Stepwise substitutions in a minibinder against a putative aldolase from Salipiger

The target was a putative 4-hydroxy-4-methyl-2-oxoglutarate aldolase from Salipiger; the sequence used may be one domain of it.

Target sequence: MSEGFRIREYWTRAKTADVERGKTLPVSNISDVMSRRVGAPADLRPMHRGGQLSGPALTVSVRPGDNLMLHKALIMAQPGDVIVVDAGGALDNAIMGELMLARAVQSGVAGVVIWGAIRDAAGIAQQDTPVFASGVSHRGPYKDGPGEIGFPISLGSMVVNPGDLVVGDDDGILVLPREAAAEILDRADKKHASEERQLETTLKGAYDGAWIDEALHRLGCEFVS

The binder was an 85-residue minibinder.

Starting binder sequence: GKYYTIKYGDFTIYIFPQKNKVSLRIEHETDDDVFFITVKKTESGEIKLTYQSEDVEVLKKKGKLTEEQLKEFIELAKKLFKELN

This is the structural model for those sequences.
Amino acid sequence: MSEGFRIREYWTRAKTADVERGKTLPVSNISDVMSRRVGAPADLRPMHRGGQLSGPALTVSVRPGDNLMLHKALIMAQPGDVIVVDAGGALDNAIMGELMLARAVQSGVAGVVIWGAIRDAAGIAQQDTPVFASGVSHRGPYKDGPGEIGFPISLGSMVVNPGDLVVGDDDGILVLPREAAAEILDRADKKHASEERQLETTLKGAYDGAWIDEALHRLGCEFVS
Amino acid sequence: GKYYTIKYGDFTIYIFPQKNKVSLRIEHETDDDVFFITVKKTESGEIKLTYQSEDVEVLKKKGKLTEEQLKEFIELAKKLFKELN
């Protein structure tokens, strides 16, 4: 019974300095410097009042519709962790509601990400603690397992290793490999600063669009009169 | 999450105050591993201190954490909890 039903209690976590930098940058800017191929399923949306998520992943996999391992993860969580649950994107049964969110808040997590369904959506929408989910269901969970904690999971095509840096905002969820987070964030800082300068230029009415016609001509666009 | 930061030798200590609870996240400047010390007031009013002994043992085996330093961090956690209550 150990296959697919395991708990790993020790993993290296993203450093606090990288977590703090992750709170200051748009997810889209970080995604841009990661080749835009790496991202959570688009159906992962904020269910809370709004705001940014950043923290090291506490990875959880569950049988779709089951929350036994999520209950255990809430016991294991440390301040600043982001609980990340692979429930296969299943929406038939909610695996978390307001009572479990209250336990997560008490443990000091930075937030919860569920590739799956939650319930109590109206109450959760009033909370400041970030909750991302793929949908909402009124049907309650099973509590039988199996599942894993502290092992790699996958949210669609996005691999999440325990301790990786999870960032989130209104544009969604992204995961940075722990060991590469500082380098990625350096590049994202430069991208963000460039975009802020471009926005300022545009708001002053000085946007330079010359590249557009250049690209259209280079790519073979026919201009018809 | 608001937190405070102090330097303590080769360590950076992040302090997470919460209602009836203080958690310390302790990071070594040259090691990837971290550990937590938590002091909390239980529902019965009892004060309880815990830490992740597994993470502590890893740092000890690497020679990056001594028993004396651990005791100092534990006493710091208790002092900070007392000052918040």
């Amino acid at each position: 019974m150990s296959e697919g039903f395991r708990i790993r209690e020790y993993w290296t976590r993203a450093k606090t300095a990288d977590v703090e930098r992750g709170k200051t940058l748009p997810v889209s800017n970080i995604s841009d410097v990661m080749s835009r191929r790496v991202g959570a399923p688009a159906d992962l949306r904020p269910m809370h009042r709004g705001g940014q998520l950043s923290g090291p992943a506490l990875t959880v996999s569950v049988r779709p519709g089951d929350n036994l391992m999520l209950h255990k993860a809430l016991i294991m969580a440390q301040p600043g962790d982001v609980i990340v649950v692979d429930a296969g994107g299943a929406l038939d049964n909610a695996i978390m509601g307001e009572l479990m969110l209250a336990r997560a808040v008490q443990s000091g997590v930075a937030g919860v990400v569920i590739w799956g369904a939650i319930r109590d959506a109206a109450g959760i929408a009033q909370q400041d603690t970030p909750v991302f989910a793929s949908g909402v269901s009124h049907r309650g969970p099973y509590k039988d397992g199996p599942g894993e904690i502290g092992f790699p999971i996958s949210l669609g095509s996005m691999v999440v290793n325990p301790g990786d840096l999870v960032v989130g905002d209104d544009d969604g969820i992204l995961v940075l490999p722990r060991e590469a987070a500082a380098e990625i964030l350096d590049r994202a800082d430069k991208k963000h600063a460039s975009e802020e300068r471009q926005l300022e230029t545009t708001l002053k009415g000085a946007y330079d669009g010359a590249w557009i016609d250049e690209a259209l001509h280079r790519l073979g666009c026919e201009f018809v009169s | 999450g608001k937190y405070y930061t102090i330097k303590y030798g080769d360590f950076t200590i992040y302090i997470f105050p919460q209602k009836n609870k203080v958690s310390l996240r302790i990071e070594h400047e040259t090691d990837d591993d971290v550990f937590f010390i938590t002091v909390k007031k239980t529902e019965s009013g009892e004060i309880k201190l815990t830490y992740q002994s597994e993470d502590v043992e890893v740092l000890k085996k690497k020679g990056k954490l001594t028993e004396e330093q651990l005791k100092e961090f534990i006493e710091l956690a208790k002092k900070l909890f007392k000052e918040l209550n």

All structures and binding outcomes reported here were computed; none was measured. The site on the target combined the loop Y10 to K15, the helix residues T16 and E20, the loop A77 to P79, the neighboring Q106 and S107, and R178. The binder met it mainly through strands 2, 3 and 4, the loop at 31 to 34, and the start of helix 1. Each step placed a group of substitutions in the parent, meaning the best design so far, so effects within a group could not be separated.

Step 1 looked at Y14W, S23A and E27L, and the predicted call was reduced binding. The parent was kept. In it, Y14 on strand 2 lay against the target's T16, S23 on strand 3 touched P79, and E27 on strand 3 hydrogen-bonded to T16, side chain and backbone. The variant's placement on the target was too uncertain to read new contacts. One likely factor is that leucine cannot form the hydrogen bonds that E27 made.

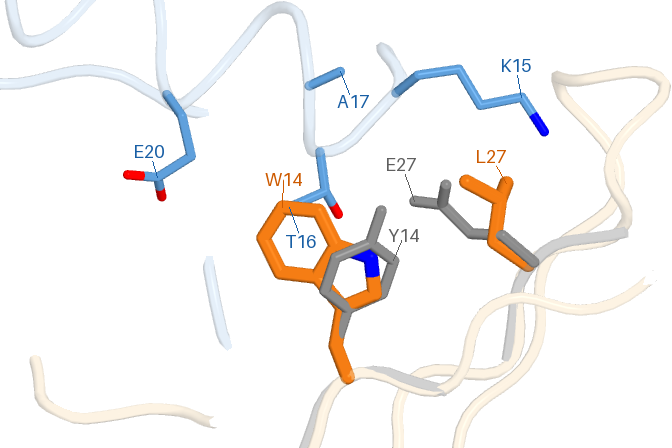
Y14W and E27L near target residues K15, T16, A17 and E20, with the variant laid onto the earlier design's pose; old side chains are gray, new ones orange and target residues blue. In every panel, a dashed line is a polar contact in that particular model; the text goes by what most predictions agree on, which may be fewer bonds.

Under G1A, V34I and F36R (step 2), predicted affinity for the target went down, and the parent stayed. G1 and V34, both in loops, had only marginal contact with the target's K23 and K15. F36 on strand 4 covered R13, Q78 and P79. No reliable placement emerged for the variant. Arginine probably suited this spot poorly, since it put a positive charge where a nonpolar ring had sat, close to the target's own R13.

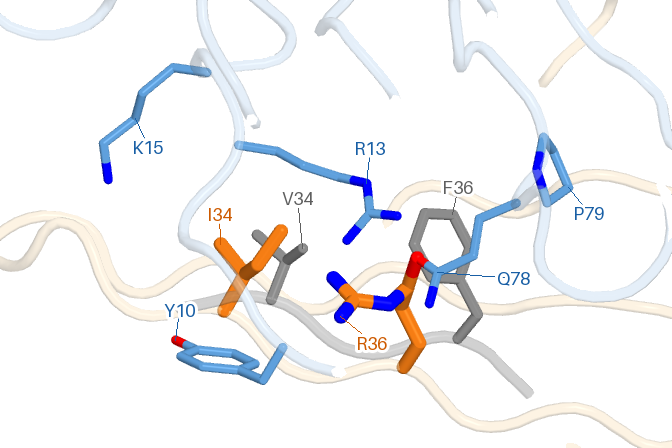
V34I and F36R near target residues Y10, R13, K15, Q78 and P79.

In step 3, F16W, K21R and Q52P, placed together in the parent, seemed inconsequential for predicted binding, and were not carried forward. On strand 2, W16 kept the contact of F16 with the target's P79. On strand 3, the side-chain hydrogen bond of residue 21 moved from the backbone of Q106 to that of A77. In the loop before helix 1, residue 52 shifted from Q78 to Y10, while Y3 lost its packing against E20. The contacts were largely exchanged rather than lost, which may be why little changed.

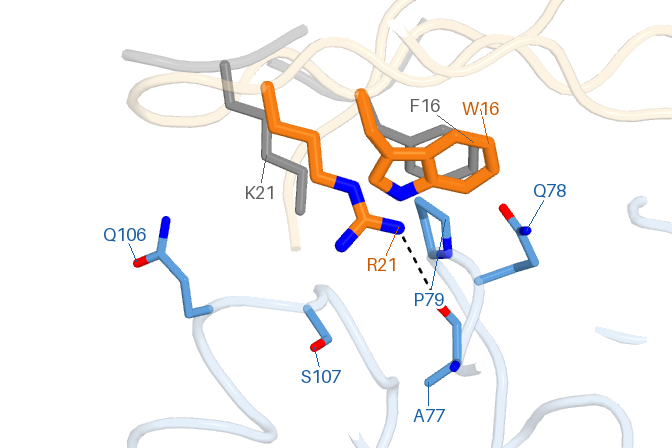
F16W and K21R near target residues A77, Q78, P79, Q106 and S107.

Y14T, F16Y and Q52L (step 4) likely disfavored complex formation, according to the prediction, and the parent was retained. Y14 had lain against the target's T16, F16 against P79 and Q52 against Q78. The model did not settle on a pose, so the fate of these contacts is unknown. Threonine is much smaller than tyrosine and may have left T16 poorly covered.

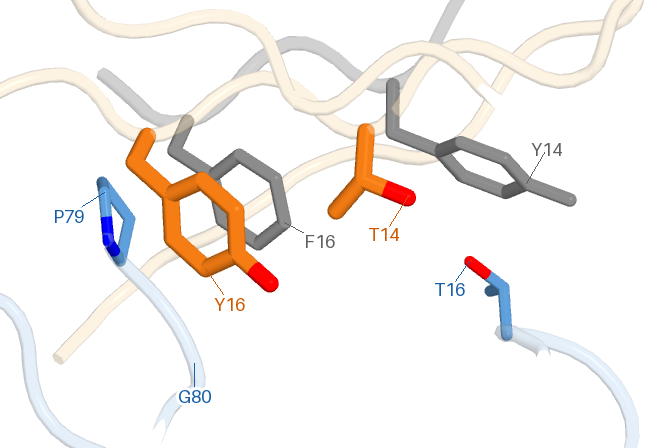
Y14T and F16Y near target residues T16, P79 and G80.

Step 5 looked at S23A, D33E and F36I, and the predicted call was no real change; the parent stayed. A23 still touched the target's P79. E33, in the loop, made only slight contact with T12 and K15, where D33 had hydrogen-bonded to T12. I36 kept R13 and Q78 but lost P79. New hydrogen bonds from Q18 and K21 reached the backbones of S107 and A77, and V34 came to rest on K15. Isoleucine is also nonpolar, which may explain why it was tolerated at 36.

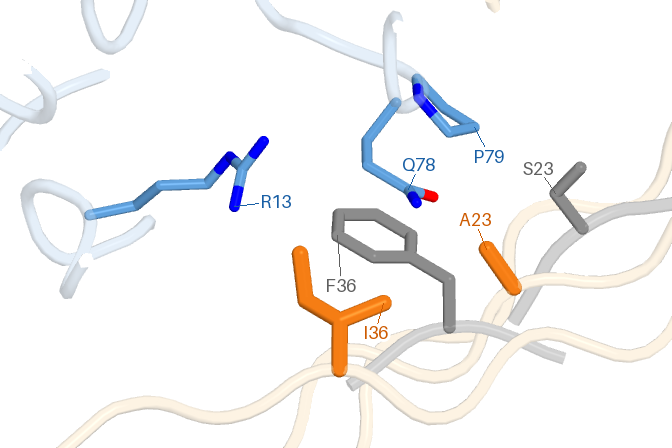
S23A and F36I near target residues R13, Q78 and P79.

Under K21N, S23K and D32E (step 6), predicted affinity for the target fell, and none was carried forward. K21 had hydrogen-bonded to the backbone of the target's Q106, S23 had touched P79, and D32, in the loop, had met T12 and formed a salt bridge with R178. The variant could not be placed with confidence. The long, charged lysine at 23 was probably a poor match for nonpolar P79.

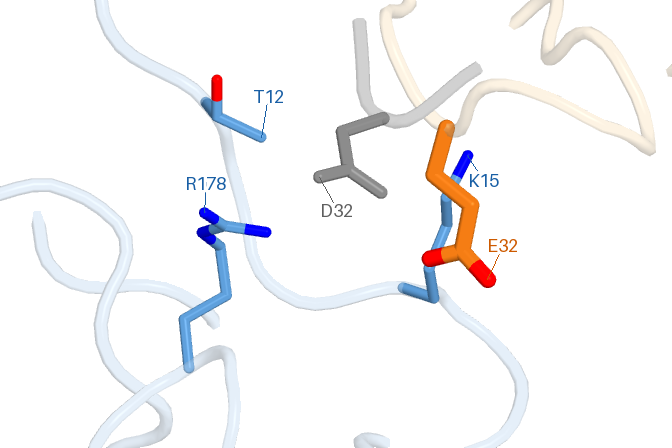
D32E near target residues T12, K15 and R178, with the variant laid onto the earlier design's pose.

In step 7, Y3F, K19E and K21I, when placed in the parent, seemed unfavorable to predicted binding, and the parent stood. Y3, in a loop near the start of the chain, had hydrogen-bonded to the target's E20 and lain against it. K19 had only grazed Q106, and K21 had hydrogen-bonded to that residue's backbone. The resulting pose was not dependable. Phenylalanine lacks tyrosine's hydroxyl, so loss of the E20 hydrogen bond is a plausible contributor.

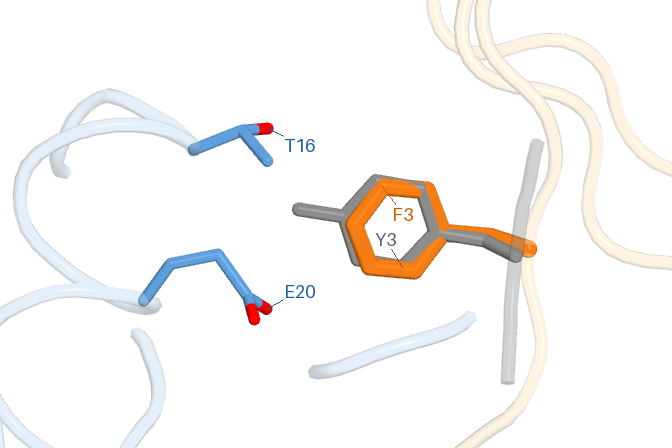
Y3F near target residues T16 and E20.

K21R, D32E and D55P (step 8) likely favored complex formation, with a large predicted gain, and all three entered the parent. R21 touched the target's Q106 and S107 only lightly. E32 kept the salt bridge with R178 but not the contact with T12. At the start of helix 1, D55 had been marginal to Y10, whereas P55 lay against it, and Q52 gained a hydrogen bond to the backbone of E9. The nonpolar proline beside aromatic Y10 may have helped, though its share of the gain is unknown.

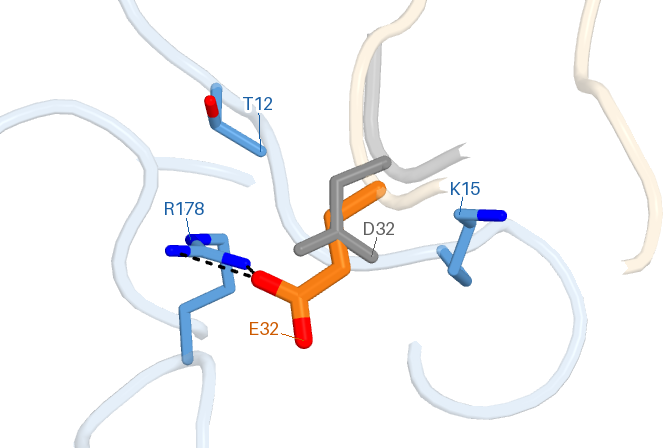
D32E near target residues T12, K15 and R178.

Step 9 looked at F16Y, R25Q and E27T, and the predicted call was reduced binding; the parent was unchanged. Y16 still rested on the target's P79. Q25, on strand 3, kept the hydrogen bond to T16 but lost the one to the backbone of A14. T27 had no lasting contact, whereas E27 had packed against K15 and hydrogen-bonded to T16. Backbone hydrogen bonds from H28 and D31 to K15 also disappeared. Threonine, shorter and uncharged, was probably a weak substitute for glutamate beside K15.

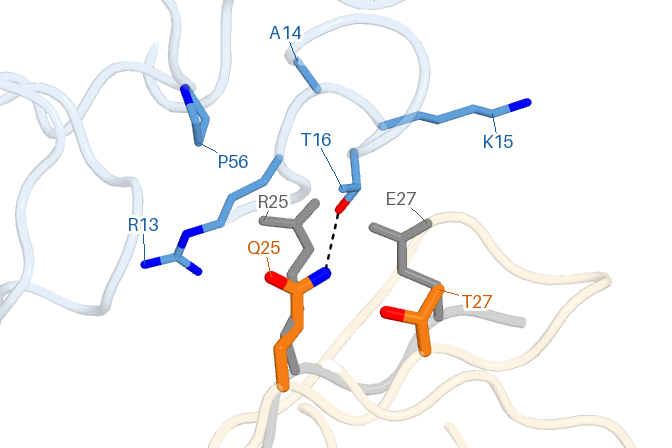
R25Q and E27T near target residues R13, A14, K15, T16 and P56.

Under E32R, D33E and P55W (step 10), predicted affinity for the target dropped sharply, and the parent was kept. R32 sat near the target's R178, with which E32 had formed a salt bridge, and paired with E179 instead. Residue 33 exchanged a hydrogen bond to Y10 for contacts with T12. W55 still packed against Y10, and so did Q52, which gave up its hydrogen bond to the backbone of E9. Repulsion between R32 and R178 is the likeliest factor.

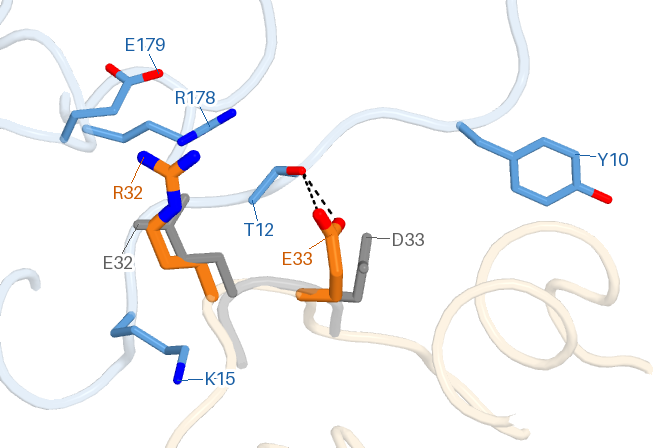
E32R and D33E near target residues Y10, T12, K15, R178 and E179.

In step 11, D33H, Q52P and P55D, placed together in the parent, seemed strongly unfavorable to predicted binding, and were dropped. H33 lost the hydrogen bond to the target's Y10, P52 had no stable contact, and D55 only brushed W11. R21 gained a hydrogen bond to the backbone of A77, and R25 switched from the backbone of A14 to that of P79. The contacts with Y10 through residues 33 and 55 were both gone, which probably mattered.

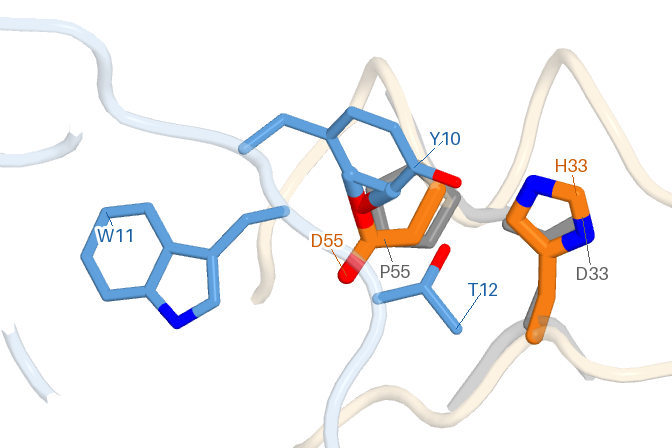
D33H and P55D near target residues Y10, W11 and T12.

K19L, E27D and Q52M (step 12) likely disfavored complex formation, by a large predicted margin, so the parent remained. K19 had been peripheral, near the target's Q106; E27 had engaged K15 and T16; Q52 had hydrogen-bonded to the backbone of E9. No trustworthy pose was obtained. Aspartate keeps the charge of glutamate but is shorter, and may not have reached as well.

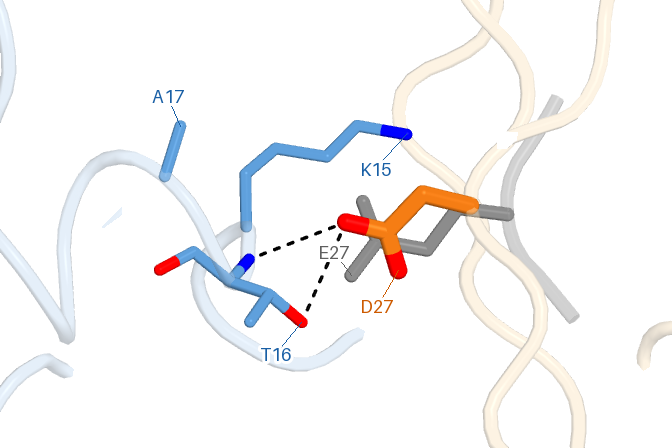
E27D near target residues K15, T16 and A17.

Step 13 looked at F16Y, D33F and T38D, and the predicted call was enhanced binding; all three joined the parent. Y16 kept its place on the target's P79. F33 exchanged the hydrogen bond to Y10 for packing against it. D38, on strand 4, hydrogen-bonded to Q78, which T38 had hardly met. R21 also gained a hydrogen bond to Q78, and the backbones of E32 and V34 gained ones to T12 and Y10, while Q52 lost its bond to E9. An aromatic side chain against aromatic Y10 may have contributed.

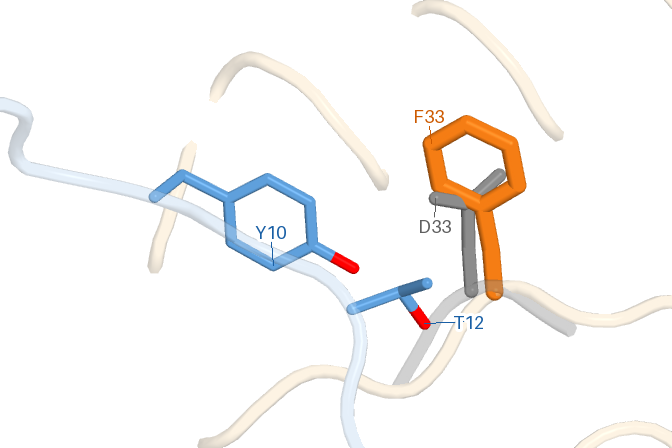
D33F near target residues Y10 and T12.

Under Y3R, S23T and E54I (step 14), predicted affinity for the target went down by a large margin, and the parent stayed. Y3 had packed against the target's T16 and E20 and hydrogen-bonded to E20, S23 had touched P79, and E54 on helix 1 had rested on Y10. The variant's pose remained unresolved. Arginine's charge is opposite to that of E20, so the old contacts alone do not explain the drop.

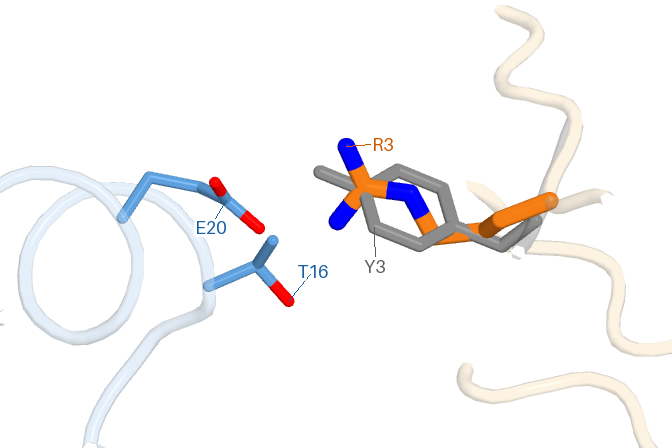
Y3R near target residues T16 and E20, with the variant laid onto the earlier design's pose.

In step 15, Y16F, E27T and D38Q, when placed in the parent, seemed strongly unfavorable to predicted binding, and none was kept. Y16 had lain on the target's P79, E27 had engaged K15 and T16, and D38 had hydrogen-bonded to Q78. The model offered no secure placement. Losing glutamate's negative charge beside K15 may again have been costly.

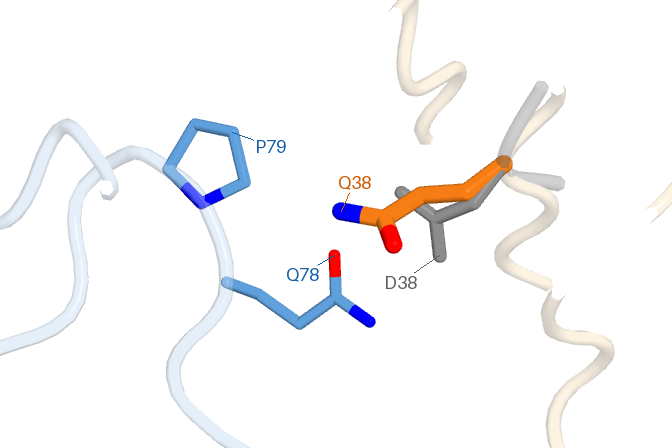
D38Q near target residues Q78 and P79, with the variant laid onto the earlier design's pose.

Q18L, Q52P and K71E (step 16) likely favored complex formation, according to the prediction, and all three entered the parent. On strand 2, Q18 had hydrogen-bonded to the backbones of the target's Q106 and S107; L18 packed against S107 instead. P52 kept the contact of Q52 with Y10. Residue 71, on helix 2, had no steady contact with the target before or after. These contacts do not clearly explain the gain.

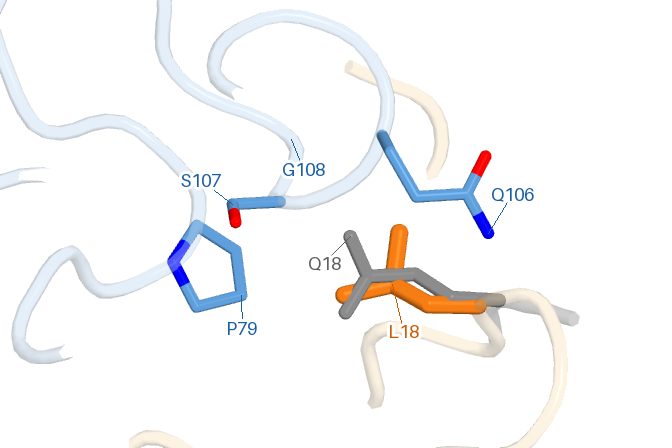
Q18L near target residues P79, Q106, S107 and G108.

The step 16 design was the overall best, predicted to bind far better than the starting design, with a confidently modelled interface. It carried F16Y, Q18L, K21R, D32E, D33F, T38D, Q52P, D55P and K71E.

Final binder sequence: GKYYTIKYGDFTIYIYPLKNRVSLRIEHETDEFVFFIDVKKTESGEIKLTYPSEPVEVLKKKGKLTEEQLEEFIELAKKLFKELN

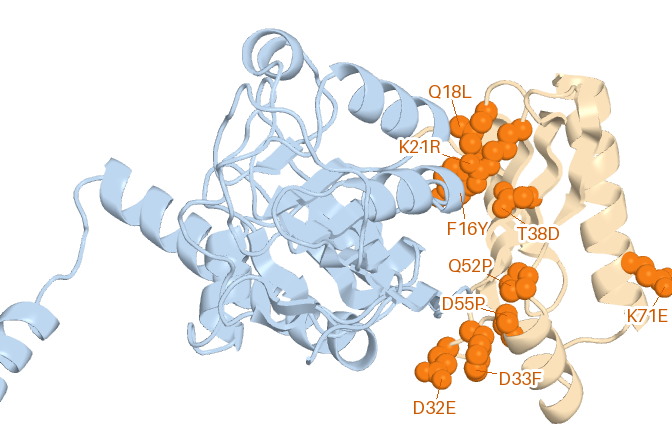
The whole final complex, with the target in pale blue, the binder in pale orange and the side chains that differ from the start as orange spheres.

For this target, the predictions favored a binder that covers Y10 with nonpolar side chains: phenylalanine at 33 and proline at 55, with proline at 52 less certain because its groups gave mixed results. They favored an acid at 32 to pair with R178, and glutamate at 27 to meet K15 and T16; leucine, threonine and aspartate at 27 appeared only in groups that lost. Tyrosine at 3 and 14, facing E20 and T16, was likewise never replaced without a predicted loss. Around Q78 and P79, the best design used an aromatic side chain at 16, a nonpolar one at 36, a small one at 23, arginine at 21 and aspartate at 38. The predictions gave reason to avoid a positive charge at 32, 23 or 36, and a shortened or uncharged side chain at 27. Because substitutions were always grouped, each of these preferences is an inference about a position, not an isolated effect.